Substitutions on a three-helix minibinder against a hexapeptide-repeat succinyltransferase

The target is the hexapeptide repeat protein of a succinyl-transferase from Alicyclobacillus hesperidum. The chemical problem at this site is one of mixed character: a helical surface rich in aromatic and aliphatic side chains, which asks for close nonpolar packing, is edged by basic residues that call for charge or hydrogen bonding. A binder has to satisfy both demands without placing a polar group where a greasy one belongs. No binding measurement enters this account; every structure and every effect described here is computed.

The target sequence is: MGLRVRYYFESILSWVIITYLKKKGATIGEGVRFRGFPRLRLTDFPLLTIGEGTEIDEDVLIWQGGQSPIHIGRNCYIGIGTIINSSAGMMLEIGDNTLVGAYCVVQNNNHGINRGKLIRLQDNVGKPLVIGRDCWLGAHVCVLGGASIGDGAVVGAQSLVNRPVEPFTVVGGVPARVLKLRG

The starting minibinder, of 73 residues, is: DEIKMILEQLKKMLLEAQKNGDEELARVLVALLVILYKADDDDDDDDDDDDDEFSEDDFKFLKRLIEMIEKLR

In silico complex, binder last:
């Protein structure tokens, strides 16, 4: 069957990607699965970690600028088309059991915006970005550097997270605000 | 016919992998060949069941997969 053929191709593809990443020095846990072709722009593979059981969907961009650690925990799901971008030597971490929806942007870099210089001539600045464990980010969420997301938090679709989110809260909007407590 | 070209390419890659003693790559290439031979054998005159047929997207996927496999060499 056609679906059956595609499933085998995807399984082989996942094995090839994982083998390639491990050969380049990345740490990839058991049971990790790539559900399609990713976009990989990696410069320091030993700084990439993907924990066991994590599923990376099609078209996820993992973009490492310089020597910037990217740590994806165990049993996560990273939705189709999501961008994970770490640069400026800063860590980007996604904790265990976290669900990231489709077409999210999770990035920790910024340009300087001093008035006395053209923005394109100002150095990149960044902050570490930590998304906790057992979180759920809806589709089209944007998370900026310095905006740590506490364990168990839920972020509504199409939200901009530009400051810390407390554990076990539900936030939403642009910029995201607390809507309620989880529970 | 495009399947025939891909099969010939994969056979050539398999022979080279075997010559070089690359057992892991050889196993991957054998798996691909088996899958493609099974899909080709399921072809019949009645094309009502397209679950077993290669679509244009399947060919594109396969070509990209082969490019990724080349990176393992």

On the target, Phe9, Ile12, Leu13, Trp15, Val16 and Tyr20 supply most of the nonpolar surface, Phe37 adds an aromatic ring from a loop, and Arg6 and Lys23 carry positive charge. The binder meets this surface with its second and third helices, joined by a long acidic loop. In the starting model, the binder's Phe61, Leu65 and Leu72 make broad nonpolar contacts, while its Asp58 forms a salt bridge with the target's Arg6. Each design below is compared with the incumbent, the best design reached up to that point.

1. The first design carries the substitution M68Y in the binder's third helix. In the incumbent, here the starting sequence, Met68 rests against the target's Ile17 and Phe37. The M68Y change seems to do nothing for predicted binding, and the incumbent stays. In the model, Tyr68 keeps both neighbors, adds Leu13, and forms a side-chain hydrogen bond to the backbone of the target's Pro38. The contacts do not explain why these additions bring no predicted gain.

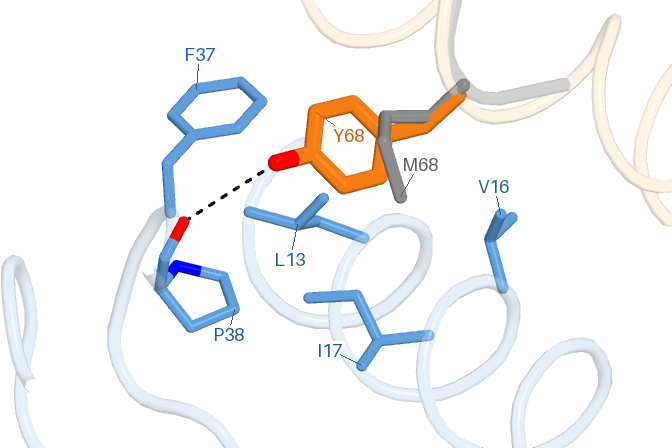
Close-up of M68Y, with the old side chain in gray, the new one in orange, and the target's Leu13, Val16, Ile17, Phe37 and Pro38 in blue. Throughout, dashed lines are the polar contacts of just the one model drawn; only those that persist from model to model count as bonds in the text.

2. The next substitution, D50L, lies in the acidic loop between the second and third helices. Asp50 has no lasting contact with the target. D50L is expected to leave binding as is, and the incumbent is retained. The new Leu50 only grazes the target's Met1. A nonpolar side chain probably gains little where it finds so little surface to cover.

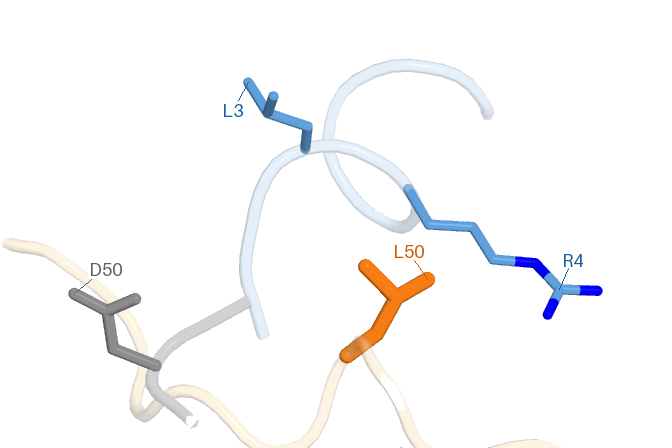
Close-up of D50L, with the old binder laid onto the new pose and the target's Leu3 and Arg4 shown.

3. Substitution L65G removes a side chain from the third helix. Leu65 sits among the target's Phe9, Ile12 and Leu13. After L65G, the predicted affinity for the target is far lower, so the incumbent stands. The model no longer places the binder dependably, and no new contacts can be read from it. The likely reason is the loss of nonpolar bulk, since glycine has no side chain with which to cover these three residues.

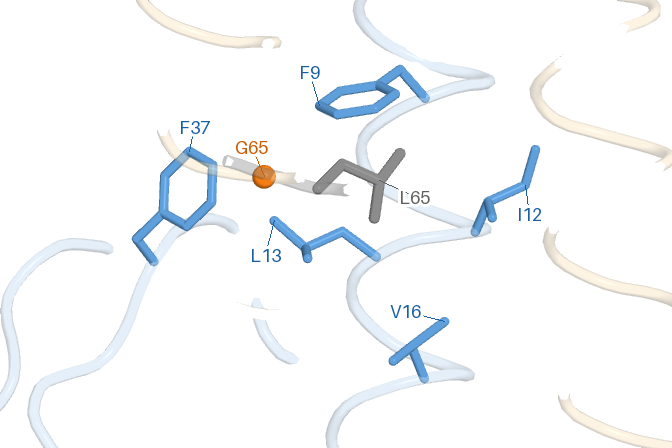
Close-up of L65G, with the target's Phe9, Ile12, Leu13, Val16 and Phe37 shown.

4. Substitution K71L is near the end of the third helix, where Lys71 lies against the target's Tyr20. The K71L change seems to help, and by a large predicted margin; this design becomes the new incumbent, and Leu71 is carried forward. Leu71 still packs against Tyr20, so the partner is unchanged while the chemistry differs. Nearby, the binder's Glu24 moves from Trp15 to Thr19, Val28 gains Val16, and Ile35 gains Ile12. An uncharged, nonpolar side chain probably suits the ring of Tyr20 better than lysine does.

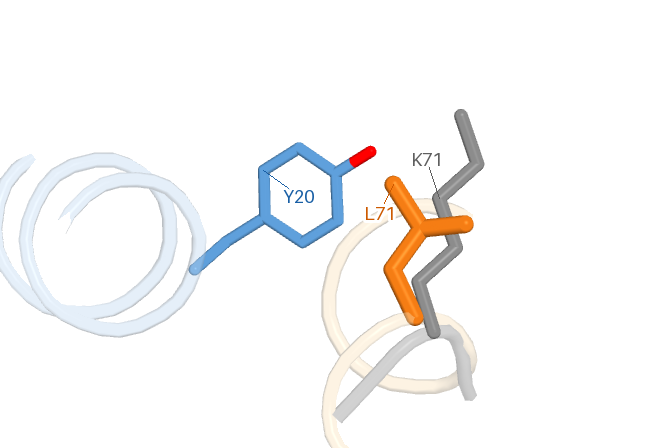
Close-up of K71L beside the target's Tyr20.

5. Substitution L72V shortens the neighboring side chain in the third helix. In the incumbent, Leu72 packs on the target's Val16, Thr19 and Tyr20, and its backbone hydrogen-bonds to Lys23. L72V is expected to weaken binding severely, and the incumbent is kept. Yet Val72 retains every one of those contacts, including the backbone hydrogen bond. Valine's smaller size may leave the surface less well filled, but the contact pattern alone does not account for so large a predicted loss.

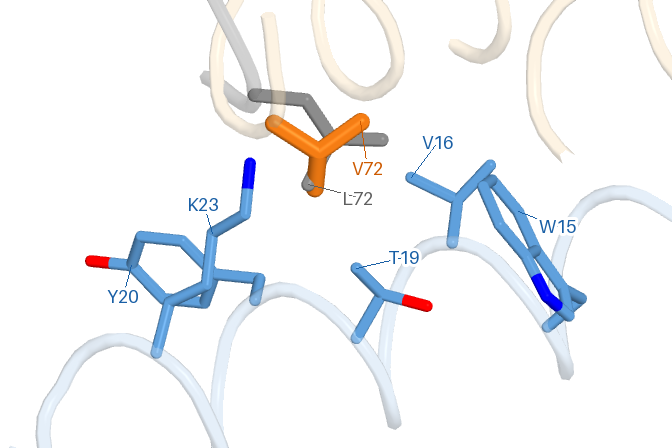
Close-up of L72V, with the target's Trp15, Val16, Thr19, Tyr20 and Lys23 shown.

6. Substitution V28S is in the second helix, where Val28 packs on the target's Trp15 and Val16. After V28S, the affinity for the target is predicted to be far lower, and the incumbent remains. The binder settles in a different position, and Ser28 makes only light contact with Tyr8, Ser11 and Ile12. The binder's Leu25, Leu29 and Ala31 pick up nonpolar contacts in the new arrangement, without rescuing the prediction. A small polar side chain is probably a poor substitute for valine against a largely nonpolar surface.

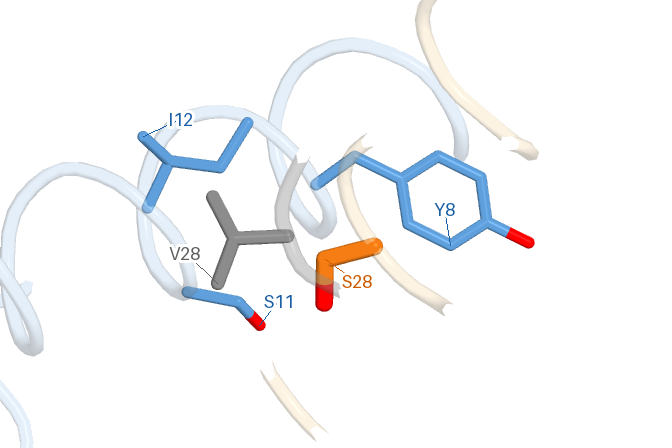
Close-up of V28S, with the old binder laid onto the new pose and the target's Tyr8, Ser11 and Ile12 shown.

7. Substitution L71F returns to the position beside the target's Tyr20, which Leu71 covers in the incumbent. The L71F change seems to hurt, with a large predicted loss, and Leu71 stays. Phe71 holds no lasting contact with the target, and the binder's Leu72 also loses its packing on Val16. Since phenylalanine is nonpolar too, the likely difficulty is its size rather than its polarity.

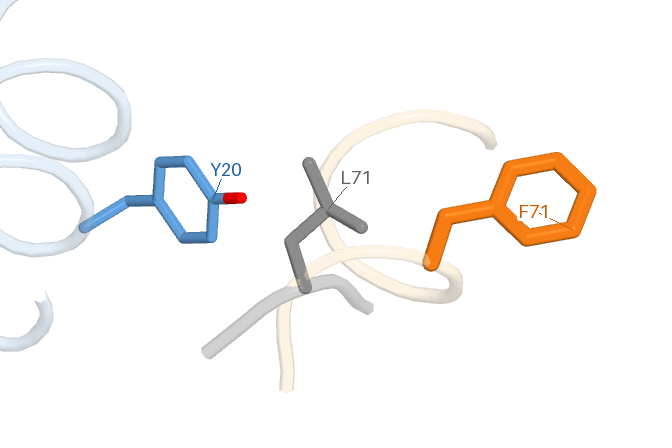
Close-up of L71F beside the target's Tyr20.

8. Substitution D58P falls in the third helix. Asp58 forms a salt bridge with the target's Arg6 and also packs on Val5. D58P is expected to weaken binding greatly, and the incumbent holds. Pro58 instead lies against the target's Met1, and although the binder's Phe54 now packs on Arg6, the salt bridge is gone. Losing the negative charge opposite Arg6 is a plausible cause, though proline can also disturb a helix, and this design cannot separate the two effects.

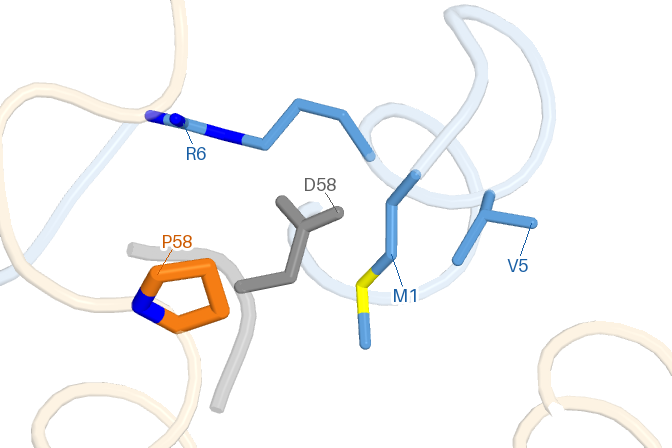
Close-up of D58P, with the target's Met1, Val5 and Arg6 shown.

9. Substitution L72F enlarges the side chain that, in the incumbent, packs on the target's Val16, Thr19 and Tyr20 while its backbone hydrogen-bonds to Lys23. After L72F, the predicted affinity for the target is far lower, and Leu72 is retained. Phe72 keeps only Tyr20; the backbone hydrogen bond disappears, and the binder's Leu71 loses its own contact with Tyr20. The larger ring probably does not fit the space that leucine occupies.

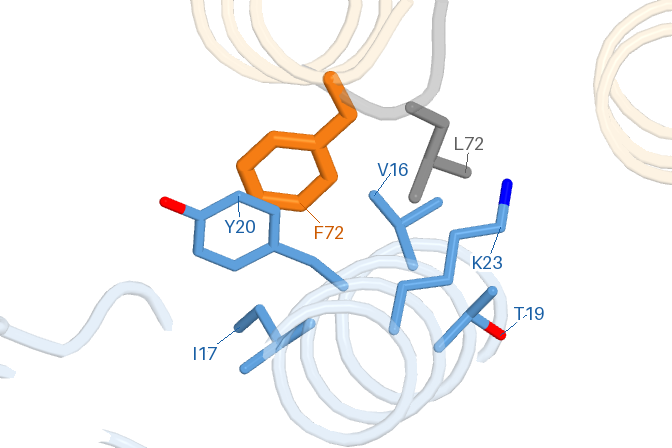
Close-up of L72F, with the target's Val16, Ile17, Thr19, Tyr20 and Lys23 shown.

10. Substitution I35Y is in the second helix, where Ile35 packs on the target's Tyr8 and Ile12. The I35Y change seems to hurt predicted binding, by a plain rather than a large margin, and the incumbent is unchanged. Tyr35 touches Leu3, Tyr8 and Phe9 but gives up Ile12, while the binder's Val28 loses Val16 and its Met68 loses Leu13. The added bulk of tyrosine may disturb the neighboring packing.

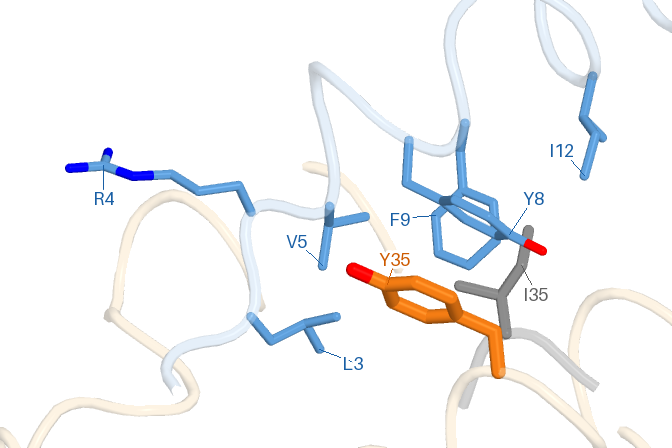
Close-up of I35Y, with the target's Leu3, Arg4, Val5, Tyr8, Phe9 and Ile12 shown.

11. Substitution F61P replaces a large aromatic side chain in the third helix. Phe61 reaches the target's Arg6, Phe9, Glu10, Leu13 and Phe37. F61P is expected to weaken binding drastically, and the incumbent stays in place. The model yields no trustworthy placement of the binder, so there are no replacement contacts to interpret. Proline offers much less nonpolar surface than phenylalanine, which probably contributes to the loss.

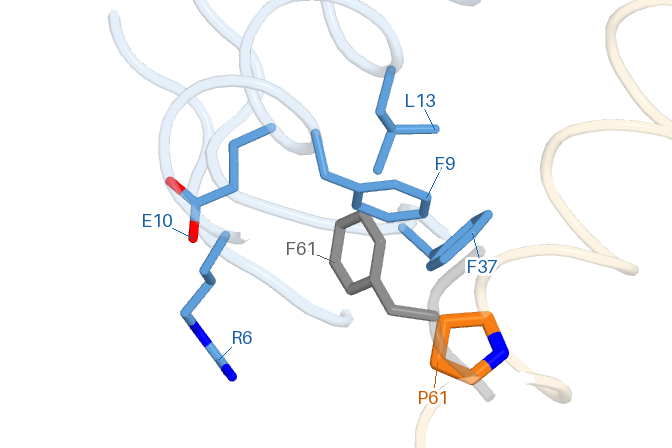
Close-up of F61P, with the target's Arg6, Phe9, Glu10, Leu13 and Phe37 shown.

12. Substitution I35V trims the side chain in the second helix that packs on the target's Tyr8 and Ile12. After I35V, the affinity for the target is predicted to be higher, by a plain margin. This design becomes the incumbent, with Val35 and Leu71 both carried forward. Val35 keeps Tyr8 and exchanges Ile12 for Phe9, while the salt bridge between the binder's Asp22 and the target's Lys23 is lost. A slightly smaller nonpolar side chain may fit better here, in keeping with the poorer prediction for the bulky tyrosine.

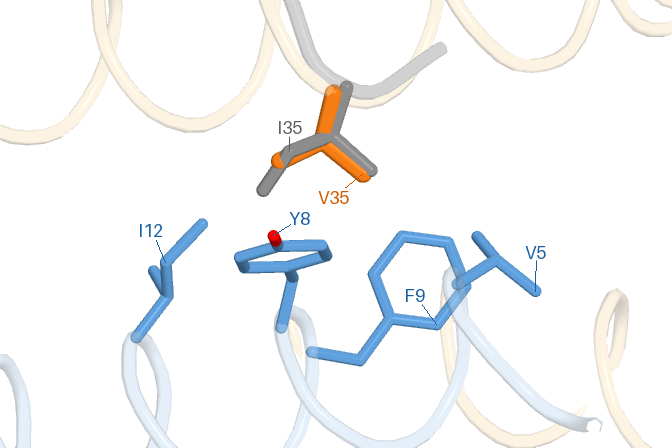
Close-up of I35V, with the target's Val5, Tyr8, Phe9 and Ile12 shown.

13. Substitution D58L puts a nonpolar side chain where Asp58 forms its salt bridge with the target's Arg6. The D58L change seems to hurt, with a large predicted loss, and the incumbent is kept. Leu58 packs on Met1 and Phe9, and the binder's Val35, Ala39 and Phe54 gain contacts as well, but Glu24 loses its hydrogen bond to Trp15. The extra packing does not appear to repay the missing negative charge beside Arg6, a reading that also fits D58P.

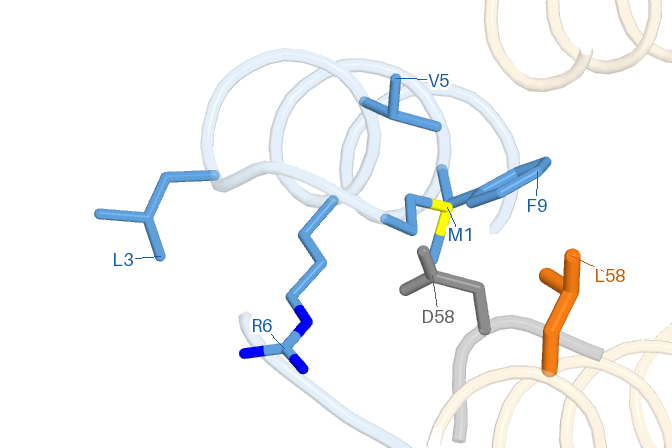
Close-up of D58L, with the target's Met1, Leu3, Val5, Arg6 and Phe9 shown.

14. Substitution D52W places a large aromatic side chain in the acidic loop, where Asp52 only brushes the target's Gly2. D52W is expected to leave binding as is, and the incumbent remains. Trp52 finds no lasting partner on the target, although the binder's Asp58 gains contact with Val5. Size and aromaticity probably count for little where the side chain has no surface to meet.

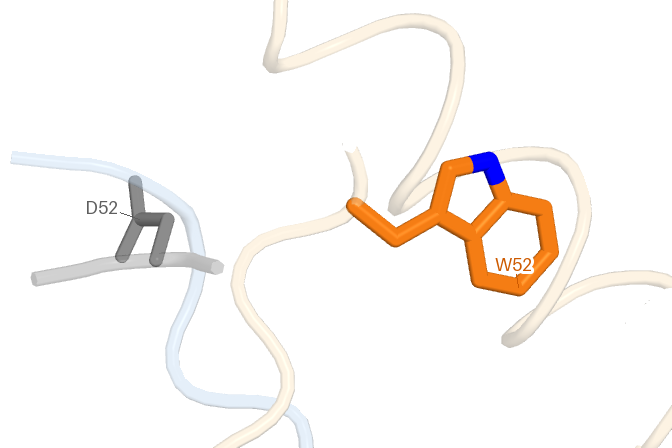
Close-up of D52W, with the old binder laid onto the new pose; no target residue is close enough to be drawn.

15. Substitution D57S is at the start of the third helix, where the backbone of Asp57 hydrogen-bonds to the target's Arg6. After D57S, the predicted affinity for the target is about the same, and Asp57 stays. Ser57 preserves the backbone hydrogen bond and adds one from its side chain to Arg6, while the salt bridge between the binder's Asp22 and the target's Lys23 returns. Serine's added bond may offset the loss of a negative charge near Arg6.

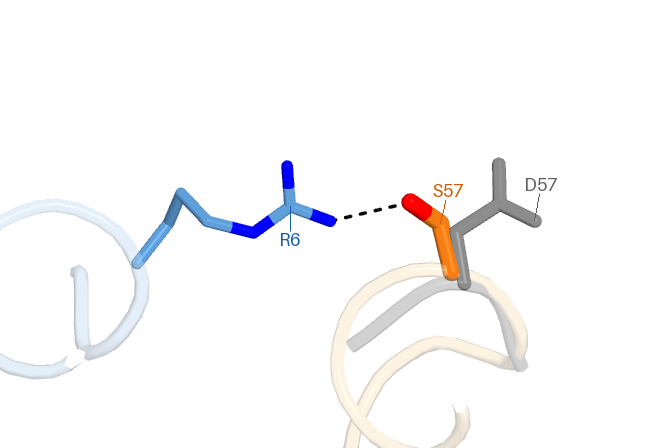
Close-up of D57S beside the target's Arg6.

16. Substitution L72K brings a charged side chain to the position where Leu72 packs on the target's Val16, Thr19 and Tyr20 and its backbone hydrogen-bonds to Lys23. The L72K change seems to hurt, again with a large predicted loss, and the incumbent stands. Lys72 keeps only Tyr20, the backbone hydrogen bond is lost, and the binder's Leu71 no longer packs on Tyr20. A positive charge is probably unwelcome in this nonpolar setting, close to the target's own Lys23.

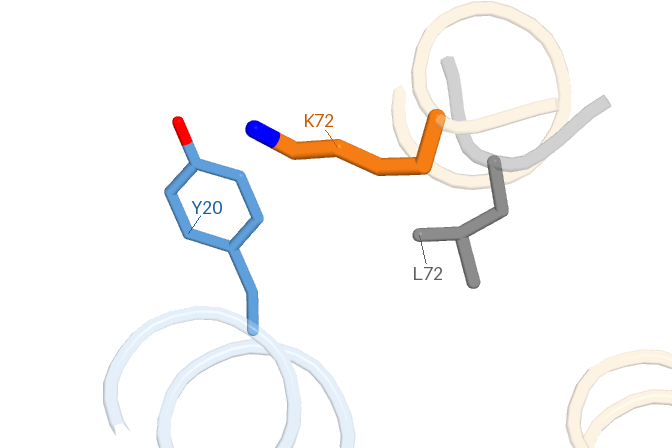
Close-up of L72K, with the old binder laid onto the new pose and the target's Tyr20 shown.

The best design overall is therefore the one carrying K71L and I35V, predicted to bind far better than the starting sequence.

The final binder sequence is: DEIKMILEQLKKMLLEAQKNGDEELARVLVALLVVLYKADDDDDDDDDDDDDEFSEDDFKFLKRLIEMIELLR

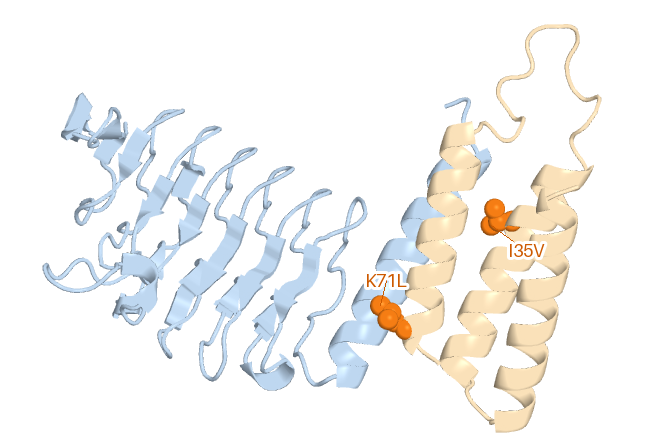
The whole final complex, with the target in pale blue, the binder in pale orange, and the side chains that differ from the start as orange spheres.

Taken together, the predictions favor a binder that covers this target's helical surface with nonpolar side chains of carefully matched size. Position 72 is the most closely tested: leucine is preferred to valine, phenylalanine and lysine, so neither nonpolar character nor bulk is sufficient alone. Position 71, beside the target's Tyr20, also favors leucine, over both lysine and phenylalanine. At position 35, valine is preferred to isoleucine, and isoleucine to tyrosine, which suggests a modest nonpolar side chain.

Elsewhere the evidence is thinner. Val28, Phe61 and Leu65 appear important, but each rests on a single drastic replacement, which shows that the change is costly rather than that the present residue is ideal. Position 68 accepts methionine or tyrosine equally well, at least in the starting sequence.

At the charged edge, the predictions favor keeping Asp58 opposite the target's Arg6, since neither proline nor leucine replaces it. Position 57 is more tolerant, with aspartate and serine predicted to be equivalent. Loop positions 50 and 52 offer little return, even for large nonpolar side chains. What to avoid, then, is glycine or proline at the central helix contacts, polar or oversized side chains in the nonpolar patch, and the loss of the negative charge facing Arg6.

Contacts remain an imperfect guide: L72V keeps its local contacts and is still predicted to fare far worse, while I35V loses a salt bridge elsewhere and is predicted to improve.